Scientist: The target is bacterial DNA primase, in a stretch that may be just one domain of it. Residues in both chains are counted straight along the sequence.
Target: MKNFDNNFIQRIKDSLPIEQVIGAYVPLKKKGRSFWACCPFHQEKTPSFSVSPDKGFYHCFGCNESGDIVSFVEKNG
Starting nanobody: QVQLVESGGGLVQAGGSLRLSCAASGYDLDRYVIGWFRQAPGKEREGVAAMLMSGGNTLYADSVKGRFTISRDKGKNTVYLQMDSLKPEDTATYYCAAMAIPRIGPENVQWGQGTQVTVSS

Backbone model:
């Protein structure tokens, strides 16, 4: 018999803010409703990596990489 | 991997307060969720509070909301659980827990050894 409540763990997983998670890897700067940095997936000097808290996605306008929290951590892990 | 050492448990009268501490050590703690679970004898281990270390976002069980506060020291790897307005129903062993993002699941929790909190009426 399970002696462990999984609902709280699922609530943690479902509530992770993408900008705070990605912020542990790249130095994001807030601009309006989005966050920006130089892309971690390719070399560039102009910030083109965008993170949208509202949509739960990132997108790089330089190299077209995009995804969610899982995609980001898998690529950087 | 992280190492977790809890402290601050004890005996307290109902209505009182305690502050639990979890000293966490390891690399890249900002890639973790650290939190508190509790277990009373004969019951399931249940979530109490959790904090995303990179940004401080918090989550609470409904039964403790407004009474318990999870926090950390800026620049330190210590996570606290401030427990106010304690009730006999809060009596349990309290465990610090660490969960590495993105693999948040029950099989991937790193547990501390636990600290006993006993609330007398």
């Amino acid at each position: 018999m399970k002696n462990f409540d999984n609902n709280f763990i699922q609530r943690i997983k479902d509530s992770l803010p993408i900008e705070q998670v990605i912020g542990a890897y790249v130095p994001l700067k807030k601009k309006g409703r989005s966050f920006w940095a130089c892309c971690p997936f390719h070399q560039e000097k102009t910030p083109s990596f965008s993170v949208s808290p509202d949509k739960g996605f990132y997108h790089c306008f330089g190299c077209n990489e995009s995804g969610d929290i899982v995609s980001f951590v898998e690529k950087n892990g | 991997q992280v190492q977790l050492v809890e402290s601050g448990g004890g005996l307290v009268q109902a209505g009182g307060s305690l502050r639990l501490s979890c000293a966490a050590s390891g690399y890249d703690l900002d890639r973790y969720v650290i939190g508190w679970f509790r277990q009373a004898p004969g019951k399931e281990r249940e979530g109490v509070a959790a904090m995303l270390m990179s940004g401080g976002n918090t989550l609470y069980a409904d039964s403790v909301k407004g009474r318990f506060t999870i926090s950390r020291d800026k620049g330190k790897n210590t996570v606290y659980l401030q427990m106010d307005s304690l009730k006999p129903e809060d009596t349990a062993t309290y465990y610090c827990a660490a969960m590495a993002i993105p693999r948040i699941g029950p099989e991937n929790v790193q547990w501390g050894q636990g600290t006993q909190v006993t609330v007398s009426s």

Colleague: Structures and binding effects here are all computed predictions; none of them has been measured.

Scientist: First step: G105, in CDR3, only grazes the target's I9. Does G to Y at position 105 weaken or strengthen predicted binding to the target?

Colleague: Neither; it's predicted to hold steady, so the starting design remains the best design so far. Y105 makes only marginal contact with the target's I9 and K13. Elsewhere, the binder's R103 gains a salt bridge with the target's E74, while P106 loses I9. The added ring probably finds too little surface to matter.

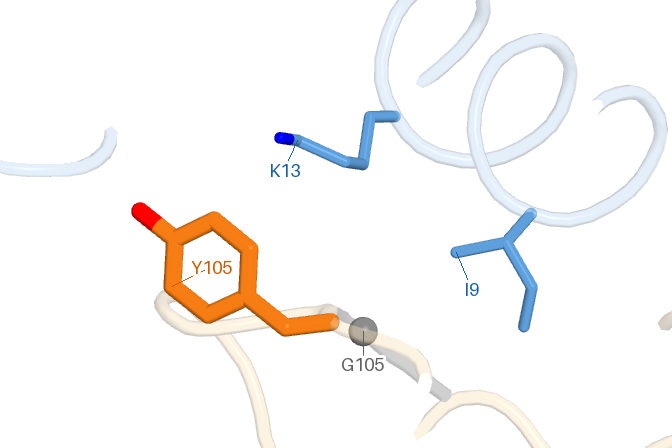
Close-up of G to Y at position 105, with the old side chain in gray, the new one in orange and the target's I9 and K13 in blue. These views use one predicted model apiece and draw its polar contacts as dashes; the text counts only contacts that most of the models share.

Scientist: Next, L52 in CDR2, which rests against the target's P17 and Q20. If the binder carried L to V at position 52, would its predicted binding get stronger?

Colleague: No, it's predicted to stay about the same, and the best design so far is unchanged. V52 keeps P17 but gives up Q20, and R103 again pairs with the target's E74. Valine is smaller but still greasy, which may be enough beside P17.

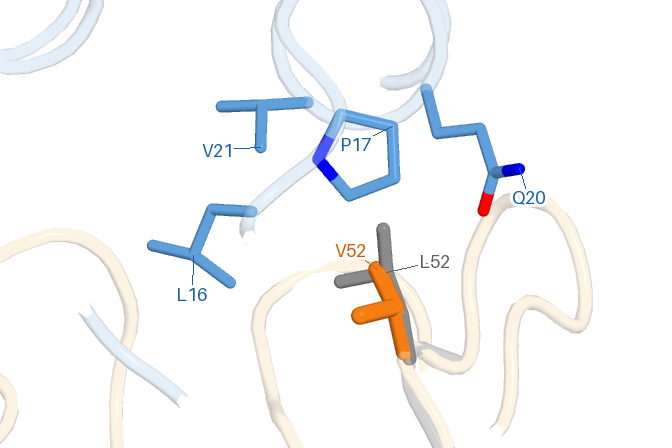
Close-up of L to V at position 52, with the target's L16, P17, Q20 and V21.

Scientist: Now G55, also in CDR2, which has only slight contact with the target's Q20. True or false: G to H at position 55 makes the binder a weaker predicted binder of the target.

Colleague: False; predicted binding barely shifts, and the replacement isn't carried forward. H55 hydrogen-bonds to the target's E19 and lies against Q20. In exchange, L52 loses Q20, and S54's side chain loses its hydrogen bond to Q20's backbone. Those gains and losses may simply cancel.

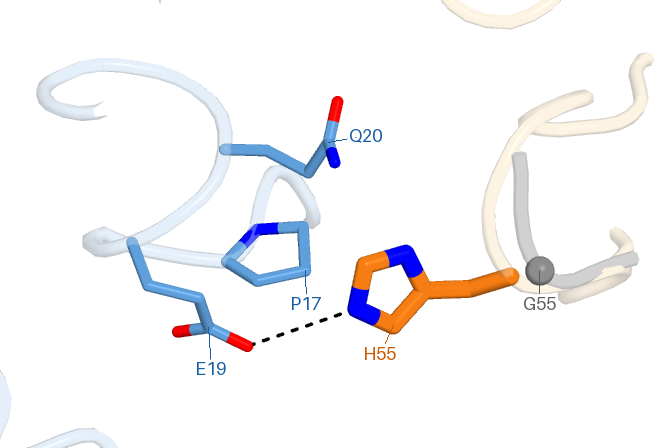
Close-up of G to H at position 55, with the target's P17, E19 and Q20.

Scientist: S54 is next door. Its side chain hydrogen-bonds to the backbone of the target's Q20, and it also touches A24. Before I put S to D at position 54 on the order sheet, tell me: does it hurt predicted binding?

Colleague: No, it's essentially neutral in the predictions, and the best design so far stands. D54 keeps only a faint contact with Q20, and L52 loses Q20 too. R103 gains the salt bridge with the target's E74, which may offset the losses.

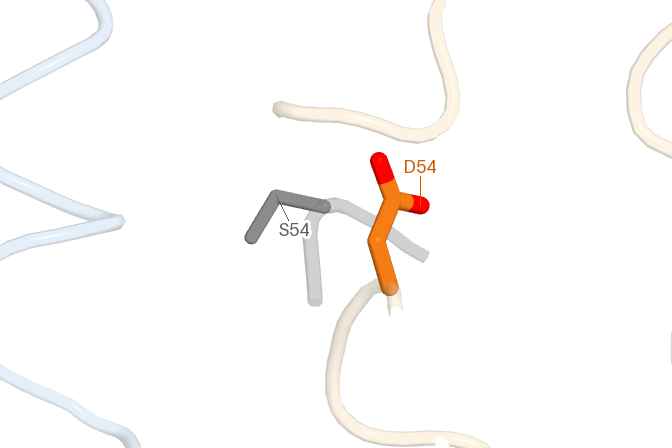
Close-up of S to D at position 54, where no target residue is close enough to be drawn.

Scientist: This step has two replacements: L to D at position 52 and P to L at position 102. L52 touches the target's P17 and Q20; P102, in CDR3, touches V73. Should I expect the pair to boost predicted binding?

Colleague: No, expect no change in the prediction, and no change to the best design so far. D52 now sits against the target's L16, while L102 reaches Y25, F72, V73 and N76. R31 gains contact with A24 and a hydrogen bond to its backbone, and S54 bonds to Q20's side chain instead of its backbone. The larger L102 may make up for a charge at 52, but the pair can't show each one's share.

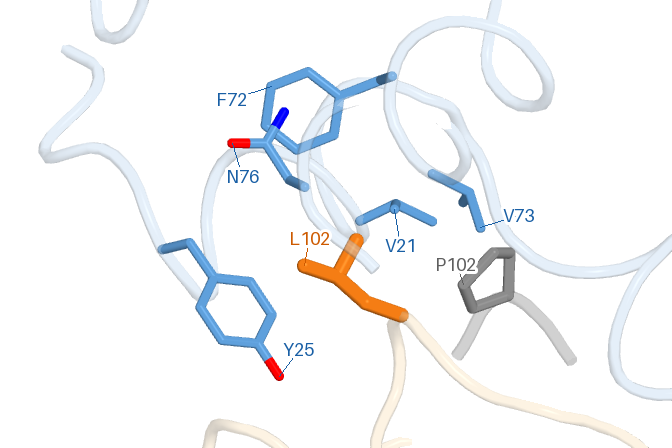
Close-up of P to L at position 102, with the target's V21, Y25, F72, V73 and N76.

Scientist: On to L59 in CDR2, which lies against the target's F8, R11 and I12. After L to Y at position 59, how well is this binder predicted to bind?

Colleague: Probably better than before, so Y59 is carried forward into a new best design so far. The contacts don't fully explain it: Y59 keeps F8 and I12 but drops R11, and the binder's A50 and M99 both lose I12. One plausible reason is that an aromatic ring suits the greasy surface of F8 and I12.

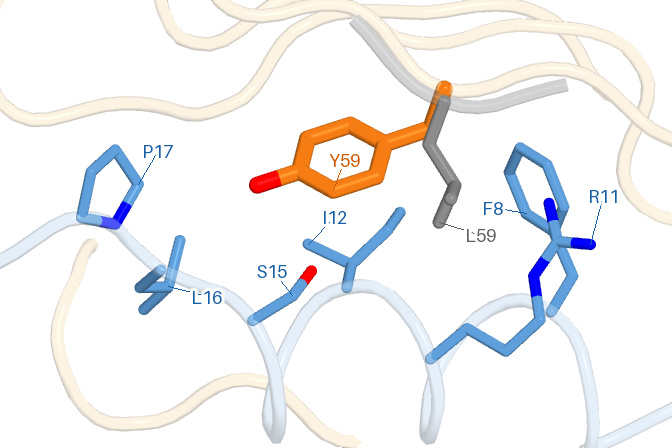
Close-up of L to Y at position 59, with the target's F8, R11, I12, S15, L16 and P17.

Scientist: With Y59 in place, look at N57 in CDR2. It touches the target's P17, and its backbone hydrogen-bonds to Q20. Does N to S at position 57 weaken or strengthen predicted binding?

Colleague: It strengthens it, by prediction, and S57 joins Y59 in the best design so far. The backbone bond to Q20 stays, and the serine side chain adds a hydrogen bond of its own to Q20. Contact with P17 goes. The extra polar bond probably outweighs that loss.

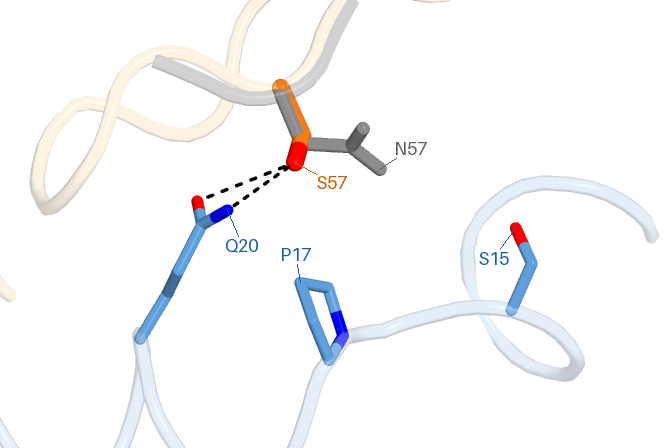
Close-up of N to S at position 57, with the target's S15, P17 and Q20.

Scientist: Same position again. S57 now holds the target's Q20 through both backbone and side chain. If the binder carried S to G at position 57, would its predicted binding get stronger?

Colleague: No, it's predicted to weaken instead, so S57 stays. G57 has no steady contact with the target. Nearby residues partly step in: S54 bonds to Q20's side chain rather than its backbone, G55's backbone also bonds to Q20, and Y59 bonds to S15. But R31 loses Y25 and P102 loses V70. Glycine has no side chain to replace the serine's bond, which likely contributes.

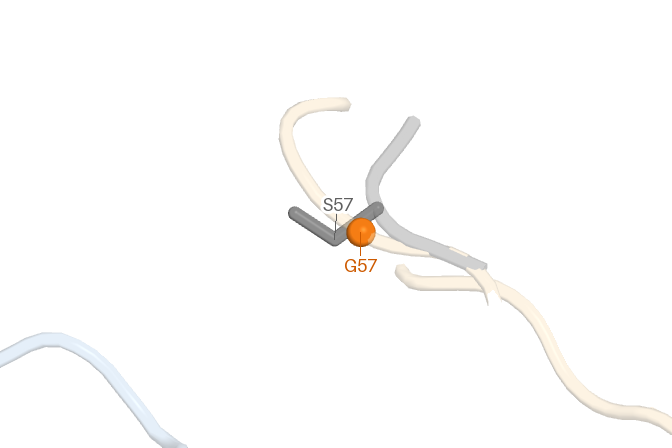
Close-up of S to G at position 57, where no target residue is close enough to be drawn.

Scientist: Back to G55, still only grazing the target's Q20. True or false: G to A at position 55 makes the binder a weaker predicted binder.

Colleague: True, it's predicted to become weaker, and G55 is kept. A55 does settle against Q20, and P102 gains I69, but S57's backbone loses its hydrogen bond to Q20. That lost bond is a likely reason. Added size alone isn't, since H55 looked neutral in the starting design.

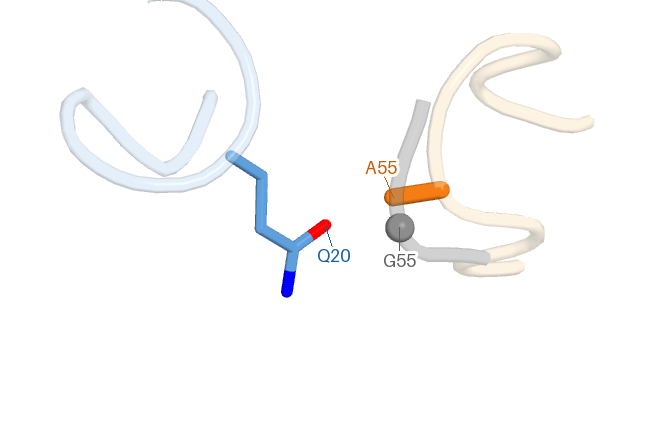
Close-up of G to A at position 55, with the target's Q20.

Scientist: P102 now touches the target's V70 and V73. Before I put P to L at position 102 on the order sheet, alone this time, tell me: does it hurt predicted binding?

Colleague: No, it's essentially neutral by prediction, and the best design so far keeps P102. L102 touches the target's Y25, V73 and N76. R31 gains contact with A24 and a hydrogen bond to its backbone, and G55's backbone bonds to Q20, while L52 loses P17. Both side chains are greasy, so each probably suits this patch.

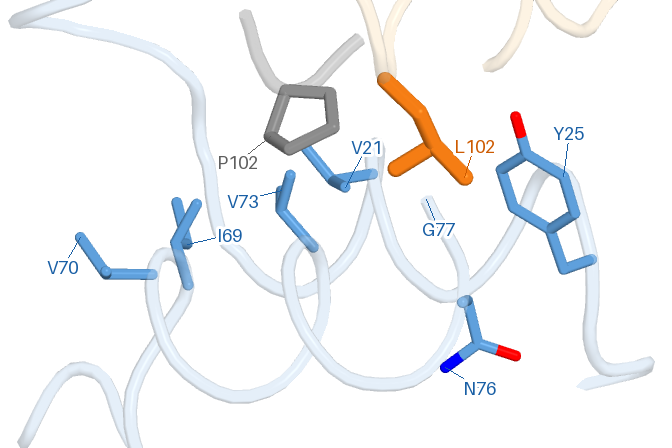
Close-up of P to L at position 102, with the target's V21, Y25, I69, V70, V73, N76 and G77.

Scientist: One more at G55, beside the target's Q20. Should I expect G to Q at position 55 to boost predicted binding?

Colleague: No, expect a decline, and a large one in the predictions. G55 remains. Q55 touches the target's P17 and hydrogen-bonds to E19, and Y59 gains contact with S15 and a bond to it. Yet R31 loses Y25, L52 loses Q20, and S54 trades its bond to Q20's backbone for one to the side chain. The long side chain probably disturbs its neighbors more than its own bond repays.

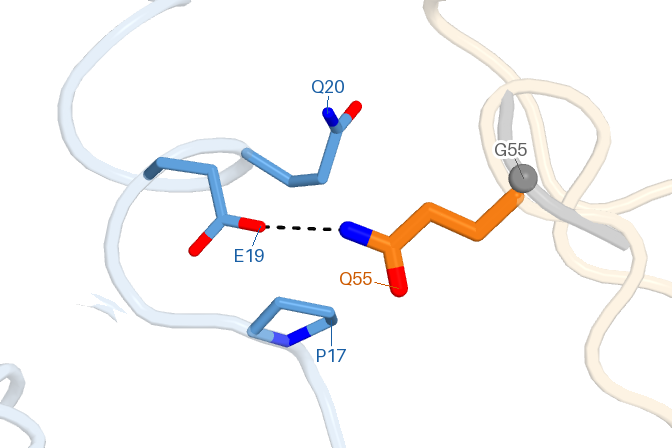
Close-up of G to Q at position 55, with the target's P17, E19 and Q20.

Scientist: Now Y59, resting on the target's F8 and I12. After Y to D at position 59, how well is this binder predicted to bind?

Colleague: Probably far less well than before, so Y59 stays. D59 forms a salt bridge with the target's R11, A50 regains I12, I101 touches Q20 and P102 touches Y25. Against that, R31 loses Y25, and S54's side chain and S57's backbone both lose their bonds to Q20. A small charged group can't replace an aromatic ring against F8 and I12, and one salt bridge apparently doesn't compensate.

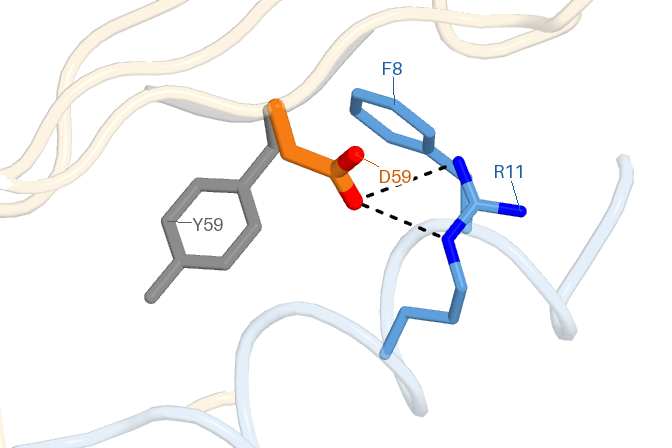
Close-up of Y to D at position 59, with the target's F8 and R11.

Scientist: I101 in CDR3 sits against the target's L16 and V21. Does I to R at position 101 weaken or strengthen predicted binding?

Colleague: It weakens it, by a wide margin in the predictions, and I101 is retained. The modelled placement of the binder is too uncertain for its new contacts to be read. The likely problem is a positive charge put where a greasy side chain had met greasy neighbors.

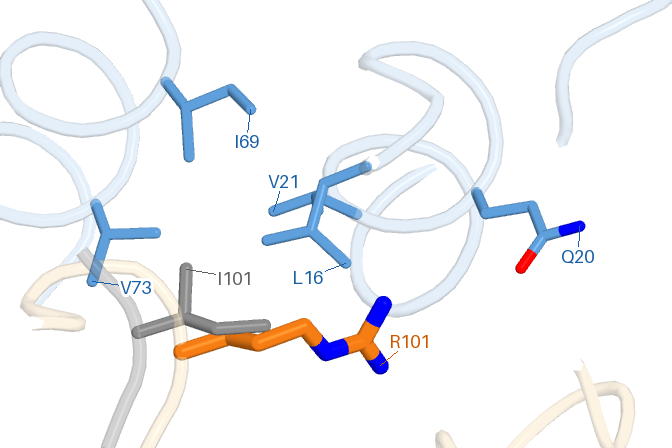
Close-up of I to R at position 101, with the target's L16, Q20, V21, I69 and V73.

Scientist: Another pair: R to Q at position 31 in CDR1 and A to S at position 50 in CDR2. R31 touches the target's Y25, and A50 touches F8. If the binder carried both, would its predicted binding get stronger?

Colleague: No, it's predicted to weaken instead, and severely, so neither is adopted. Q31 has only slight contact with the target's Q20 and A24. S50 keeps F8 and adds I12, Y59 touches R11, and M99 touches I12. S54 now bonds to Q20's side chain instead of its backbone, while S57 loses both of its bonds to Q20. That last loss may explain much of the drop, but blame can't be divided between the two replacements.

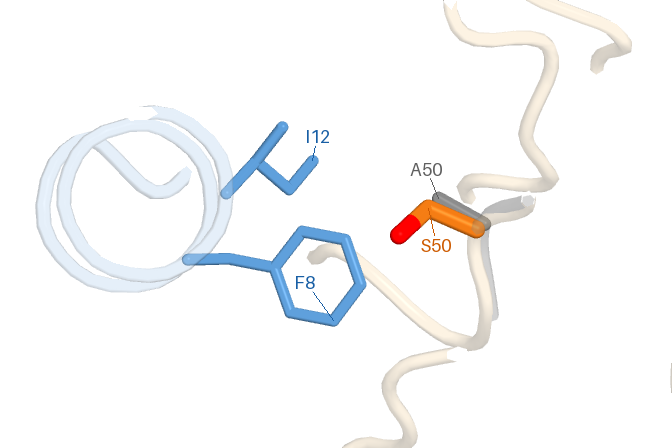
Close-up of A to S at position 50, with the target's F8 and I12.

Scientist: Back to S54, whose side chain bonds to the backbone of the target's Q20. True or false: S to G at position 54 makes the binder a weaker predicted binder.

Colleague: True, it's predicted to become weaker, and S54 stays. G54 only brushes Q20. Y59 bonds to S15, M99 touches I9 and P102 touches Y25, but R31 loses Y25 and S57 loses both bonds to Q20. D54 gave up the same serine bond at no predicted cost in the starting design, so the loss at S57 may matter more here.

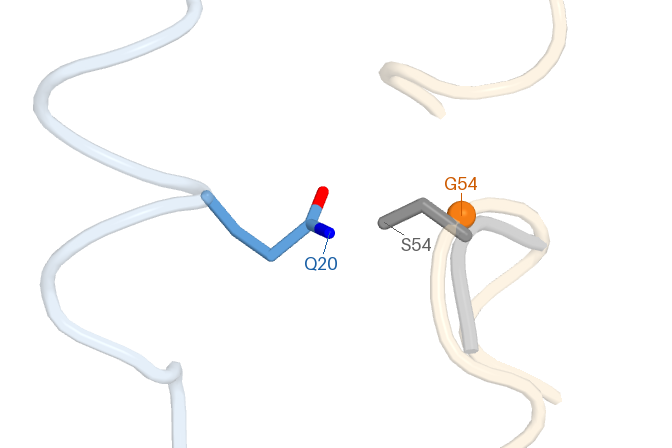
Close-up of S to G at position 54, with the target's Q20.

Scientist: Next, S to T at position 57 together with P to R at position 106. S57 bonds to the target's Q20 through backbone and side chain; P106, in CDR3, touches F4, N6 and I9. Before I put both on the order sheet, tell me: do they hurt predicted binding?

Colleague: No, the pair actually helps in the predictions, and both are carried forward. T57 keeps both bonds to Q20. R106 keeps F4 and N6 but drops I9. S54's side chain also gains a bond to the backbone of A24, and I104 touches L16. Threonine retains the hydroxyl that serine used, which fits, but the gain can't be assigned to either replacement.

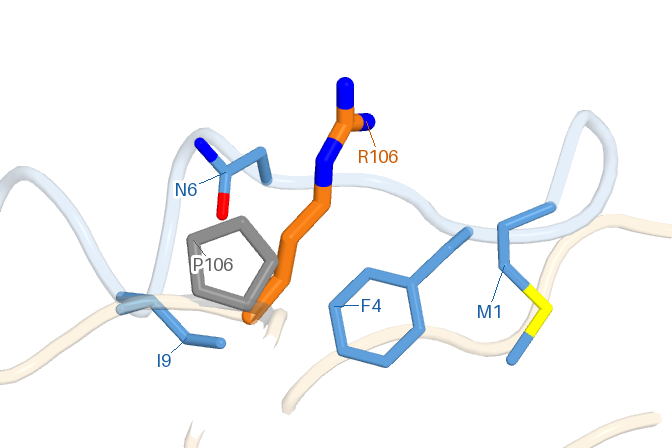
Close-up of P to R at position 106, with the target's M1, F4, N6 and I9.

Scientist: So which design comes out on top?

Colleague: This one, carrying Y59, T57 and R106. It's predicted to bind far better than the starting design, and its modelled interface is confident.
Final nanobody: QVQLVESGGGLVQAGGSLRLSCAASGYDLDRYVIGWFRQAPGKEREGVAAMLMSGGTTYYADSVKGRFTISRDKGKNTVYLQMDSLKPEDTATYYCAAMAIPRIGRENVQWGQGTQVTVSS

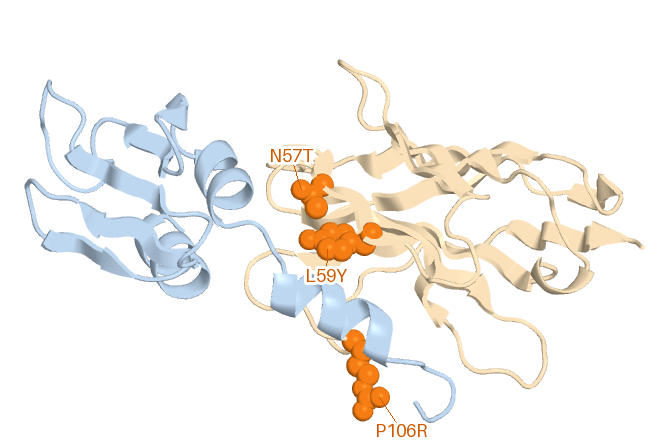
The whole final complex, with the target in pale blue, the binder in pale orange and the side chains that differ from the start as orange spheres.

Scientist: What does this target want from a binder?

Colleague: The predictions favor a greasy base with a few well-placed polar bonds. In the framework, F37 and W111 cover the target's F4, and F37 also meets F8 and I9. V33 rests on I12. None of those three was varied, so their value is inferred from contacts alone.

Position 59 favors an aromatic side chain against F8 and I12: tyrosine beats leucine, and aspartate does badly despite pairing with R11. Position 101 should stay greasy beside L16 and V21; arginine there is predicted to be very costly.

Around the target's Q20, position 57 favors a small side chain with a hydroxyl. Serine beats asparagine and glycine, and threonine works at least alongside R106. Serine is the safe choice at 54, where glycine is worse, though aspartate was neutral in the starting design. Glycine is safest at 55: alanine and especially glutamine lower predicted binding once Y59 and S57 are present, while histidine was neutral before them.

Some positions are forgiving. At 102, proline and leucine look equivalent, and at 52, valine matches leucine. Y105 adds nothing clear. A salt bridge from R103 to E74 is present in the final design, but it also appeared in steps with no predicted gain, so it isn't a reason for confidence by itself.

Two questions stay open: whether R106 helps on its own, and whether Q31 or S50 caused their shared decline. Until they're separated, the predictions favor keeping R31 and A50.